Side-chain replacements in an antibody Fv modelled against a Doc-like protein

This site on the Doc-like protein posed a problem of mixed chemistry. Its helices and adjoining loops placed nonpolar side chains among lysines, arginines and acids, so a binder had to cover hydrocarbon surface without leaving buried charges unpaired.

Target sequence: MITLEYICKINKKMIERYGGAGIGIRNKNLAISIIDGINQEVFGRVMYPTVEEKISHIVVGIIQGHIFIDANKRTGLATLLILCDKYNIDVNYDKENLAIEIALNKINESDLSNMLKKWNKK

Starting Fv: VH: QVQLVQSGAEVKKPGASVKVSCKASGYSFKHSFLNWVRQAPGQGLEWMGWILPGLGIANYAQKVQGRVTMTADTSTSTAYMDLRSLRSDDTAVYYCARDQQVDDGLLMDVWGQGTTVTVSS VL: DIVMTQTPLSLSVTPGQPASISCKSSQSLLDIFGNNDLYWYLQKPGQPPQLLIYKASERFSGVPDRFSGSGSGTDFTLKISRVEAEDVGIYYCMQDLQYPDTFGQGTKVEIK

A model of the two together, with the target as the first chain:
């Protein structure tokens, strides 16, 4: 789906484009846990069985987990749009407000997953 | 086949503008970063900037900031580099190059054939 | 900006003999994952650059195993174990750890 190193390159580009306090990861263990966690099974149950659930886990993890020194919202939004384009999901929402509402926990991981499923016209 | 096909050579006078196109095929144009790199005659490679077509955002090297605009038309999978207020030292071959995600890296793995821009009076 | 310095700027090699190119960066290219953000490109005459090596030592798909990269931090080396006629051109190192992306000056490899 996507690697943590690719997301780190997105973060670098967001800082370069928009400015910020610093480039890179603040919490490496959490970042690895979020990305590796998309394939997690608990008691034989796949925790994130759909593309939408995997995308939501990654994006919410970036934004709410504060895994980067700076630009977590911008990095999360860029990651969301890249993944949605890759999986033919047509984001039908004000993109800036989406990232802010995720950061404020007005849209949680389950909410974003359900929104992505509605926008996936497969 | 992943391919980047660029527009033909251009001859311009100082003070003019040039717009180089780069048409992509065989990959998802929208969600891959696309770089522009130039090479003056007998010189090395100089990175000029990138665009992320699906978001319509771009970033430019400081040396060309203010004179360059990078855009993309996702409906035709075509990127454009518009360089204004041309000077003789803008004479170069201009390349587009996509970034591919492989394992844990971003790689400029596929390059266009290059577009020669000559700026002379 | 990170300055990339290549040595030598030119070399002539007898076919079948090894070649070695050095690239030194003005700052460490080591990222937080322990990987070096160092690339090697070959530009054959009249062609665009082509990727040979990424992460200092990883061969890109389709690149012959006679090409090898090594080094870490600020000092990197590209080796060609047996130079062939198709290996002529200009070799560039490049970094993308820091804005802006920067290339070395290039090393021209010729056959004697």
């Amino acid at each position: 789906m996507i690697t943590l190193e690719y997301i780190c390159k997105i973060n670098k580009k967001m800082i370069e484009r928009y400015g910020g306090a610093g480039i890179g990861i603040r919490n490496k263990n959490l970042a690895i846990s979020i990305i590796d966690g998309i394939n997690q099974e608990v008691f034989g149950r796949v925790m994130y069985p759909t593309v939408e659930e995997k995308i939501s886990h990654i994006v919410v993890g970036i934004i709410q987990g504060h895994i980067f020194i700076d630009a977590n919202k911008r990095t999360g939004l860029a990651t969301l749009l890249i993944l949605c384009d890759k999986y033919n999901i047509d984001v039908n929402y004000d993109k800036e407000n989406l990232a802010i509402e995720i950061a404020l926990n007005k849209i949680n991981e389950s909410d974003l997953s359900n929104m992505l499923k509605k926008w996936n016209k497969k | 086949q992943v391919q980047l096909v660029q527009s033909g050579a251009e001859v311009k006078k100082p003070g003019a503008s040039v717009k180089v196109s780069c048409k992509a095929s065989g990959y998802s144009f929208k969600h891959s970063f696309l770089n522009w790199v130039r090479q003056a005659p007998g010189q090395g490679l100089e990175w000029m900037g990138w665009i992320l077509p699906g978001l319509g955002i771009a970033n430019y090297a400081q040396k060309v900031q203010g004179r360059v605009t990078m855009t993309a038309d996702t409906s035709t999978s075509t990127a454009y580099m518009d360089l204004r207020s041309l000077r003789s030292d803008d004479t170069a071959v201009y390349y587009c190059a996509r970034d591919q995600q492989v394992d844990d890296g971003l790689l400029m793995d596929v390059w266009g054939q290059g577009t020669t821009v000559t700026v002379s009076s | 900006d990170i300055v990339m310095t290549q040595t030598p700027l030119s070399l002539s090699v007898t076919p079948g003999q090894p070649a070695s190119i050095s690239c030194k960066s003005s700052q460490s290219l080591l990222d937080i994952f322990g990987n070096n953000d160092l690339y090697w490109y070959l530009q054959k005459p009249g062609q665009p650059p082509q990727l040979l090596i990424y992460k200092a030592s990883e061969r890109f798909s389709g690149v012959p195993d006679r090409f090898s990269g090594s080094g870490s931090g600020t000092d990197f080396t590209l080796k060609i174990s047996r130079v062939e006629a198709e290996d002529v051109g200009i070799y560039y190192c490049m970094q993308d750890l820091q804005y802006p992306d920067t290339f070395g000056q290039g090393t021209k490899v010729e056959i004697k």

Numbering is sequential along each chain. Binder residues are labelled VH or VL, and all others belong to the target. In the starting model, VH lay against Y6, I10, K13, M14 and the helix around L81, while VL met E5, K9, K12 and nearby loops. All structures and outcomes here were computed, not measured, and real binding may differ.

(1) Replacing F with Y at position 33 of VH gave a candidate that ranked lower than the start. The phenylalanine had rested against I10 and K13, whereas the variant could not be placed reliably. The added hydroxyl may have been hard to accommodate there.

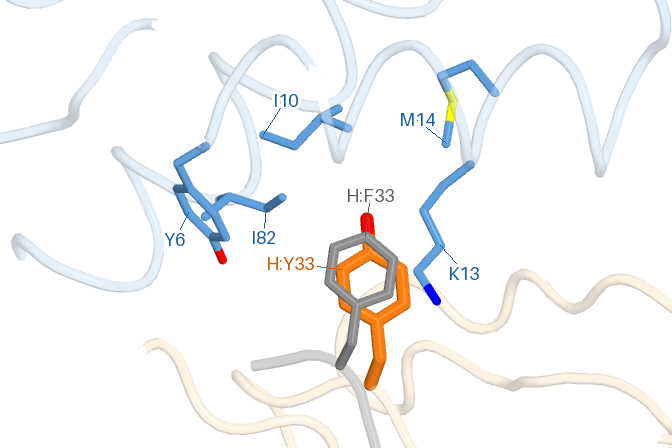
VH F to Y at position 33, with the old side chain gray, the new one orange and target Y6, I10, K13, M14 and I82 blue. In every panel, a dashed line is a polar contact in that particular model; some don't hold up in repeat predictions, and the text doesn't count them.

(2) W to E at position 50 of VH was inferior to the start by the score. The indole had lain against K13. Glutamate could in principle pair with that lysine, but no dependable complex emerged, suggesting that broad contact mattered more than opposite charge.

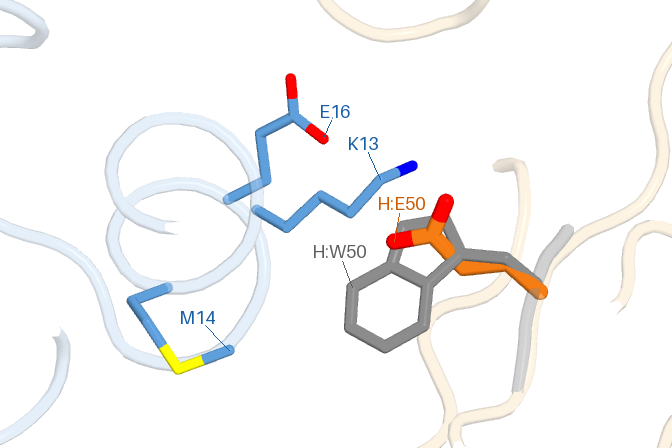
VH W to E at position 50, overlaid on the earlier pose, with K13, M14 and E16.

(3) F to L at position 33 of VH ranked lower, leaving the start as the current lead. The binding geometry became uncertain. Leucine was still nonpolar, but perhaps could not reproduce the ring's flat contact with I10 and K13.

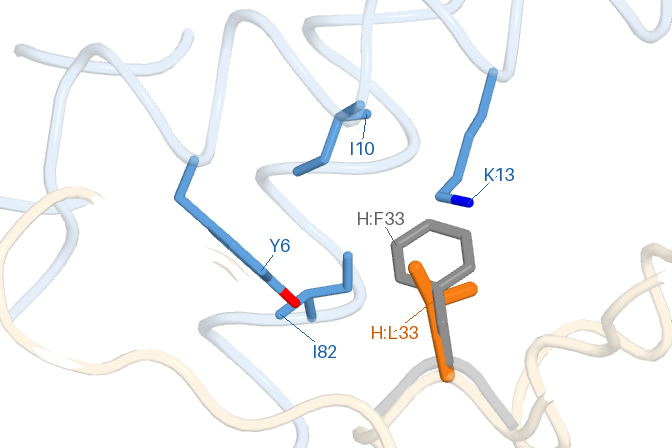
VH F to L at position 33, overlaid on the earlier pose, with I10 and K13.

(4) L to F at position 106 of VH ranked higher and was carried forward. Leucine had touched Y6 and K9; phenylalanine kept both and reached I10 and K13, plausibly covering this helix face more fully. Elsewhere, VH S28 gained a hydrogen bond to D85 and VH W50 met R17, while VH L52 lost contact with I82.

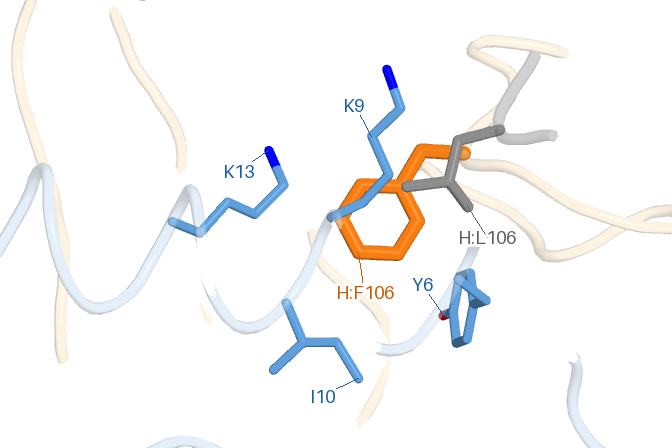
VH L to F at position 106, beside Y6, K9, I10 and K13.

(5) W to D at position 50 of VH was predicted to destabilize the complex greatly. In the current lead, tryptophan covered K13 and R17, but the aspartate variant had no reliable placement. Neither acid had substituted for the ring, despite the basic surroundings.

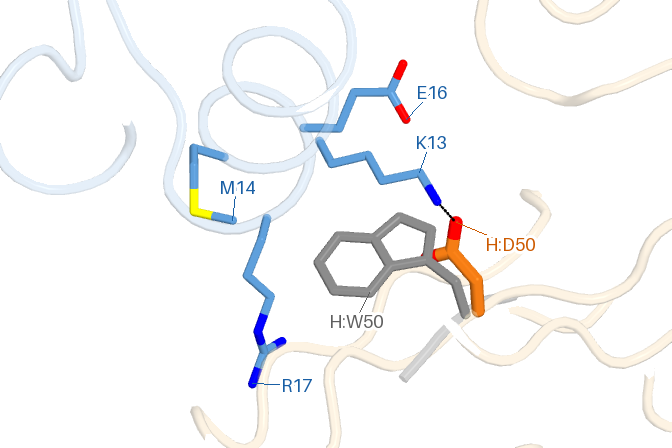
VH W to D at position 50, near K13, M14, E16 and R17.

(6) With A to V at position 58 of VH, the candidate ranked far lower. Alanine had hydrogen-bonded to R17 through its backbone, which valine could also do, so that contact did not explain the result. Branching may have disturbed the local conformation, but the model was too uncertain to show it.

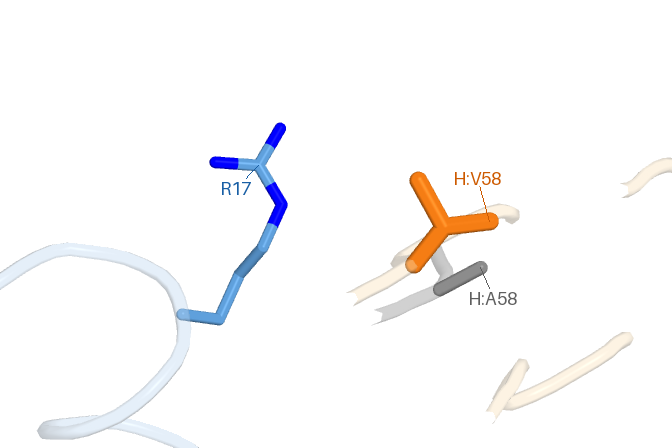
VH A to V at position 58, next to R17.

(7) N to S at position 35 of VL was far inferior by the score and yielded no trustworthy arrangement. Asparagine had only grazed E5, too little to account for so large a drop. It may instead have helped shape its own loop.

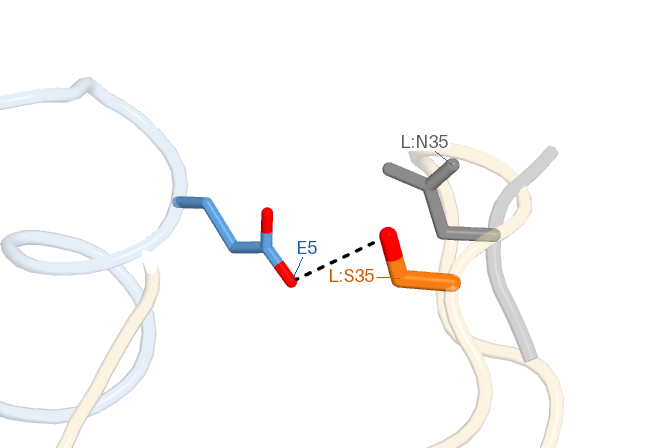
VL N to S at position 35, next to E5.

(8) F to H at position 33 of VL ranked far below the current lead. Phenylalanine had sat against L4, E5 and C8, and the variant could not be positioned with confidence. The smaller, more polar imidazole probably suited the leucine and cysteine less well.

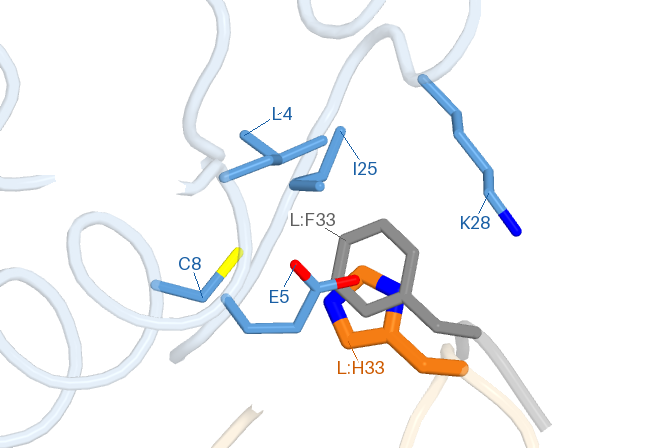
VL F to H at position 33, with L4, E5 and C8.

(9) I to M at position 32 of VL left the ranking essentially unchanged and was not kept. Methionine preserved the contact with I25 and extended to K28. Its greater flexibility may have offset the added contact.

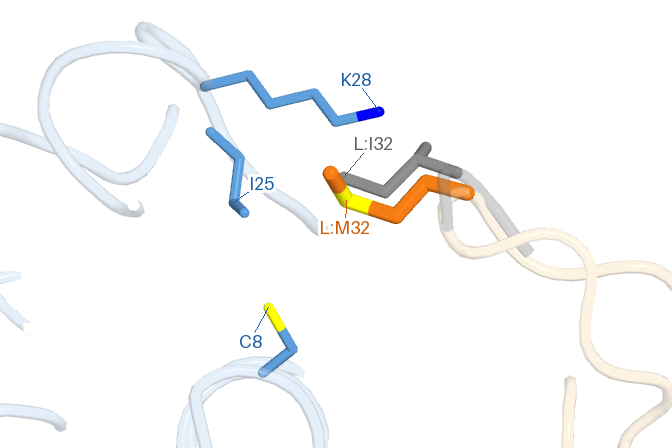
VL I to M at position 32, with C8, I25 and K28.

(10) F to Y at position 106 of VH ranked about level with the current lead, so phenylalanine stayed. Tyrosine retained Y6, K9 and K13 and added a hydrogen bond to K13, but lost I10. The polar gain and nonpolar loss appeared to cancel.

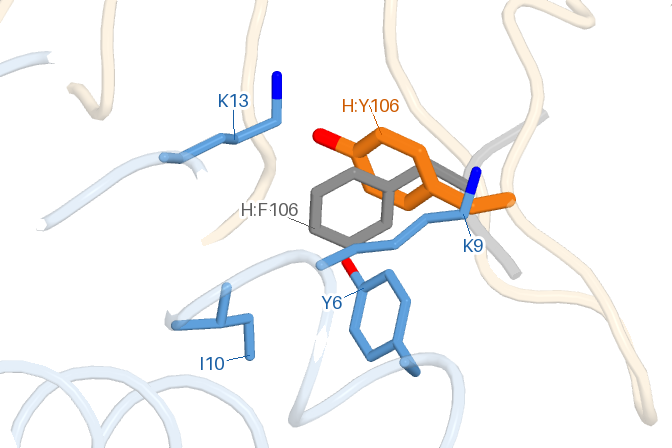
VH F to Y at position 106, beside Y6, K9, I10 and K13.

(11) Q to Y at position 101 of VH was predicted to destabilize the complex severely. Glutamine had made only marginal contact with Y6, and the variant's placement was unreliable. Bulk or the hydroxyl could have been responsible, but the contacts did not settle the matter.

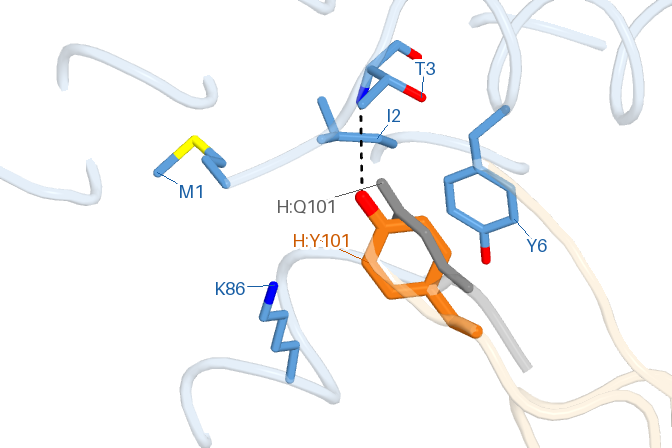
VH Q to Y at position 101, near I2, T3, Y6 and K86.

(12) The candidate with F to T at position 33 of VL ranked far lower and gave no credible pose. Threonine was presumably too short and polar to cover L4, E5 and C8. Together with histidine, it pointed to a preference for a large nonpolar side chain.

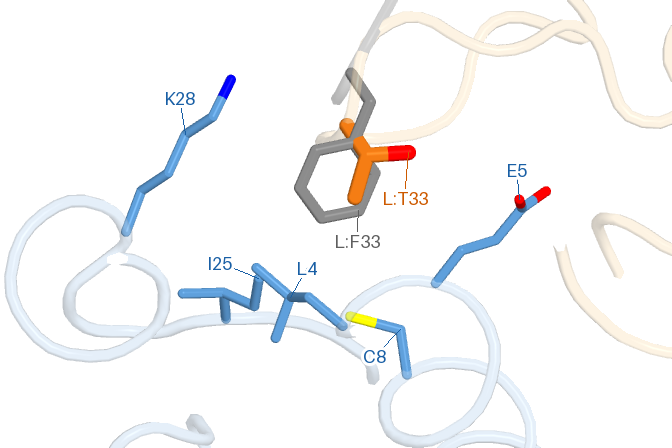
VL F to T at position 33, with L4, E5 and C8.

(13) Two VH replacements, H to T at position 31 and D to G at position 104, were together superior by the score, and both entered the current lead. Threonine kept histidine's contacts with L81, I82 and D85, but hydrogen-bonded to D85 instead of the L81 backbone. The aspartate had skimmed T3 and E5; glycine skimmed these and K9, while VL N35 gained a hydrogen bond to E5. Removing an acid near E5 may have eased repulsion, although neither replacement was tested alone.

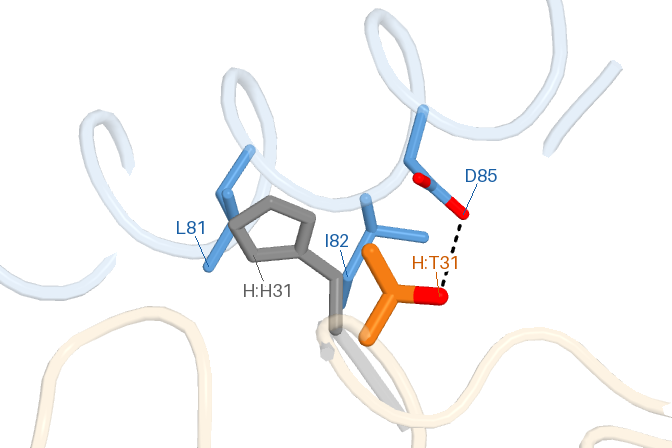
VH H to T at position 31, with L81, I82 and D85.

(14) I to L at position 32 of VL made no appreciable difference to the ranking, and isoleucine was retained. Leucine gave up I25 and only brushed K28, suggesting that the I25 contact contributed little.

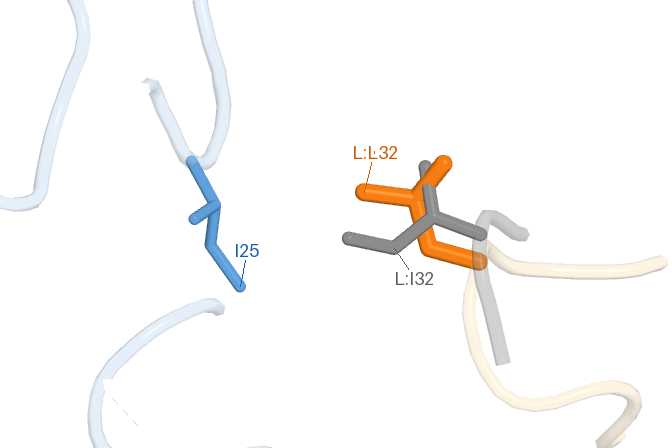
VL I to L at position 32, next to I25.

(15) F to D at position 33 of VH was far inferior by the score. The ring now lay against K13 and M14, and without it the complex was poorly defined. Aspartate probably sacrificed that packing while bringing a charge beside methionine.

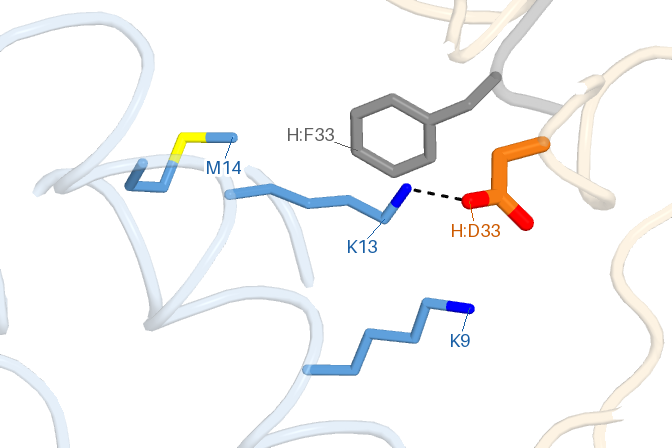
VH F to D at position 33, near K9, K13 and M14.

(16) Q to F at position 101 of VH ranked far higher and was adopted. Glutamine had contacted Y6, whereas phenylalanine lay against both Y6 and K9. VH Y60 and VH Q62 gained backbone hydrogen bonds to Y18, and VL D31 replaced VL D96 in a salt bridge with K9. The contrast with tyrosine suggested that a ring fitted but its hydroxyl did not. However, tyrosine had been tested before the replacements at VH positions 31 and 104, which could also have mattered.

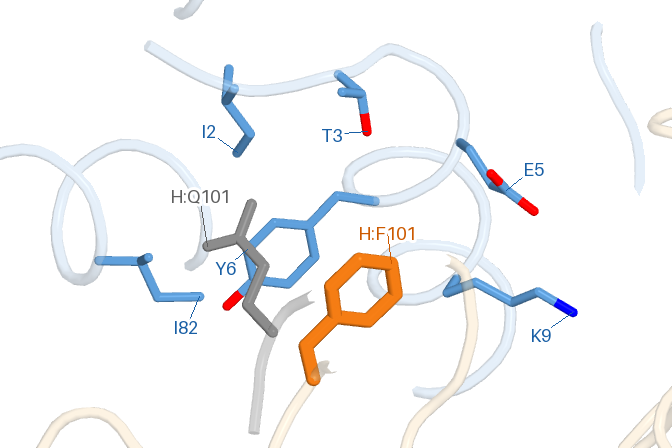
VH Q to F at position 101, near E5, Y6, K9 and I82.

Candidate 16 was the best overall and ranked far above the start. Its replacements all lay in VH: H to T at position 31, Q to F at position 101, D to G at position 104 and L to F at position 106.

Final Fv: VH: QVQLVQSGAEVKKPGASVKVSCKASGYSFKTSFLNWVRQAPGQGLEWMGWILPGLGIANYAQKVQGRVTMTADTSTSTAYMDLRSLRSDDTAVYYCARDQFVDGGFLMDVWGQGTTVTVSS VL: DIVMTQTPLSLSVTPGQPASISCKSSQSLLDIFGNNDLYWYLQKPGQPPQLLIYKASERFSGVPDRFSGSGSGTDFTLKISRVEAEDVGIYYCMQDLQYPDTFGQGTKVEIK

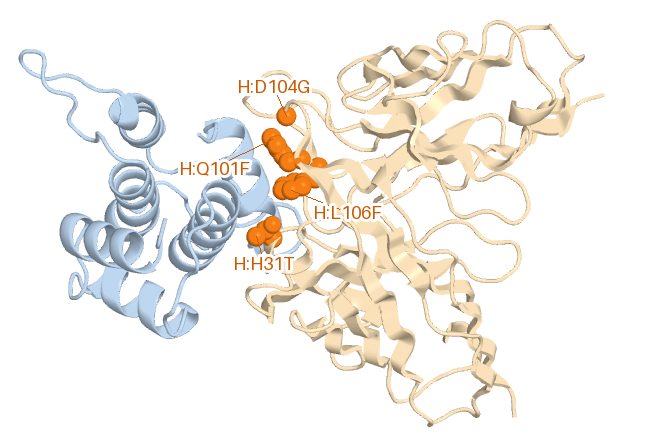
The final complex, with the target pale blue, the binder pale orange and side chains differing from the start as orange spheres.

The predictions favored aromatic rings along the target helix from L4 to M14, including against its lysines, whose long hydrocarbon stems offer packing surface. Phenylalanines at VH 101 and VH 106 covered Y6 and K9, with tyrosine comparable at VH 106. VH F33 and VH W50 covered K13 and M14, and VL F33 covered L4, E5 and C8. Nearby, VH L52 and VH L55 met A78 and L81, although neither was varied.

Around this packing, the favored model paired VL D31 and VL D37 with K9, VL D101 with K12 and VH D99 with K13, salt bridges whose individual value went untested. Threonine at VH 31, bonded to D85, was preferred jointly with glycine at VH 104, near E5. VL 32 accepted isoleucine, leucine or methionine. The predictions argued against exchanging rings for acids merely because a lysine was close, and against smaller side chains at position 33 of either chain. In the backgrounds tested, they also disfavored tyrosine at VH 33 or VH 101, valine for VH A58 and serine for VL N35.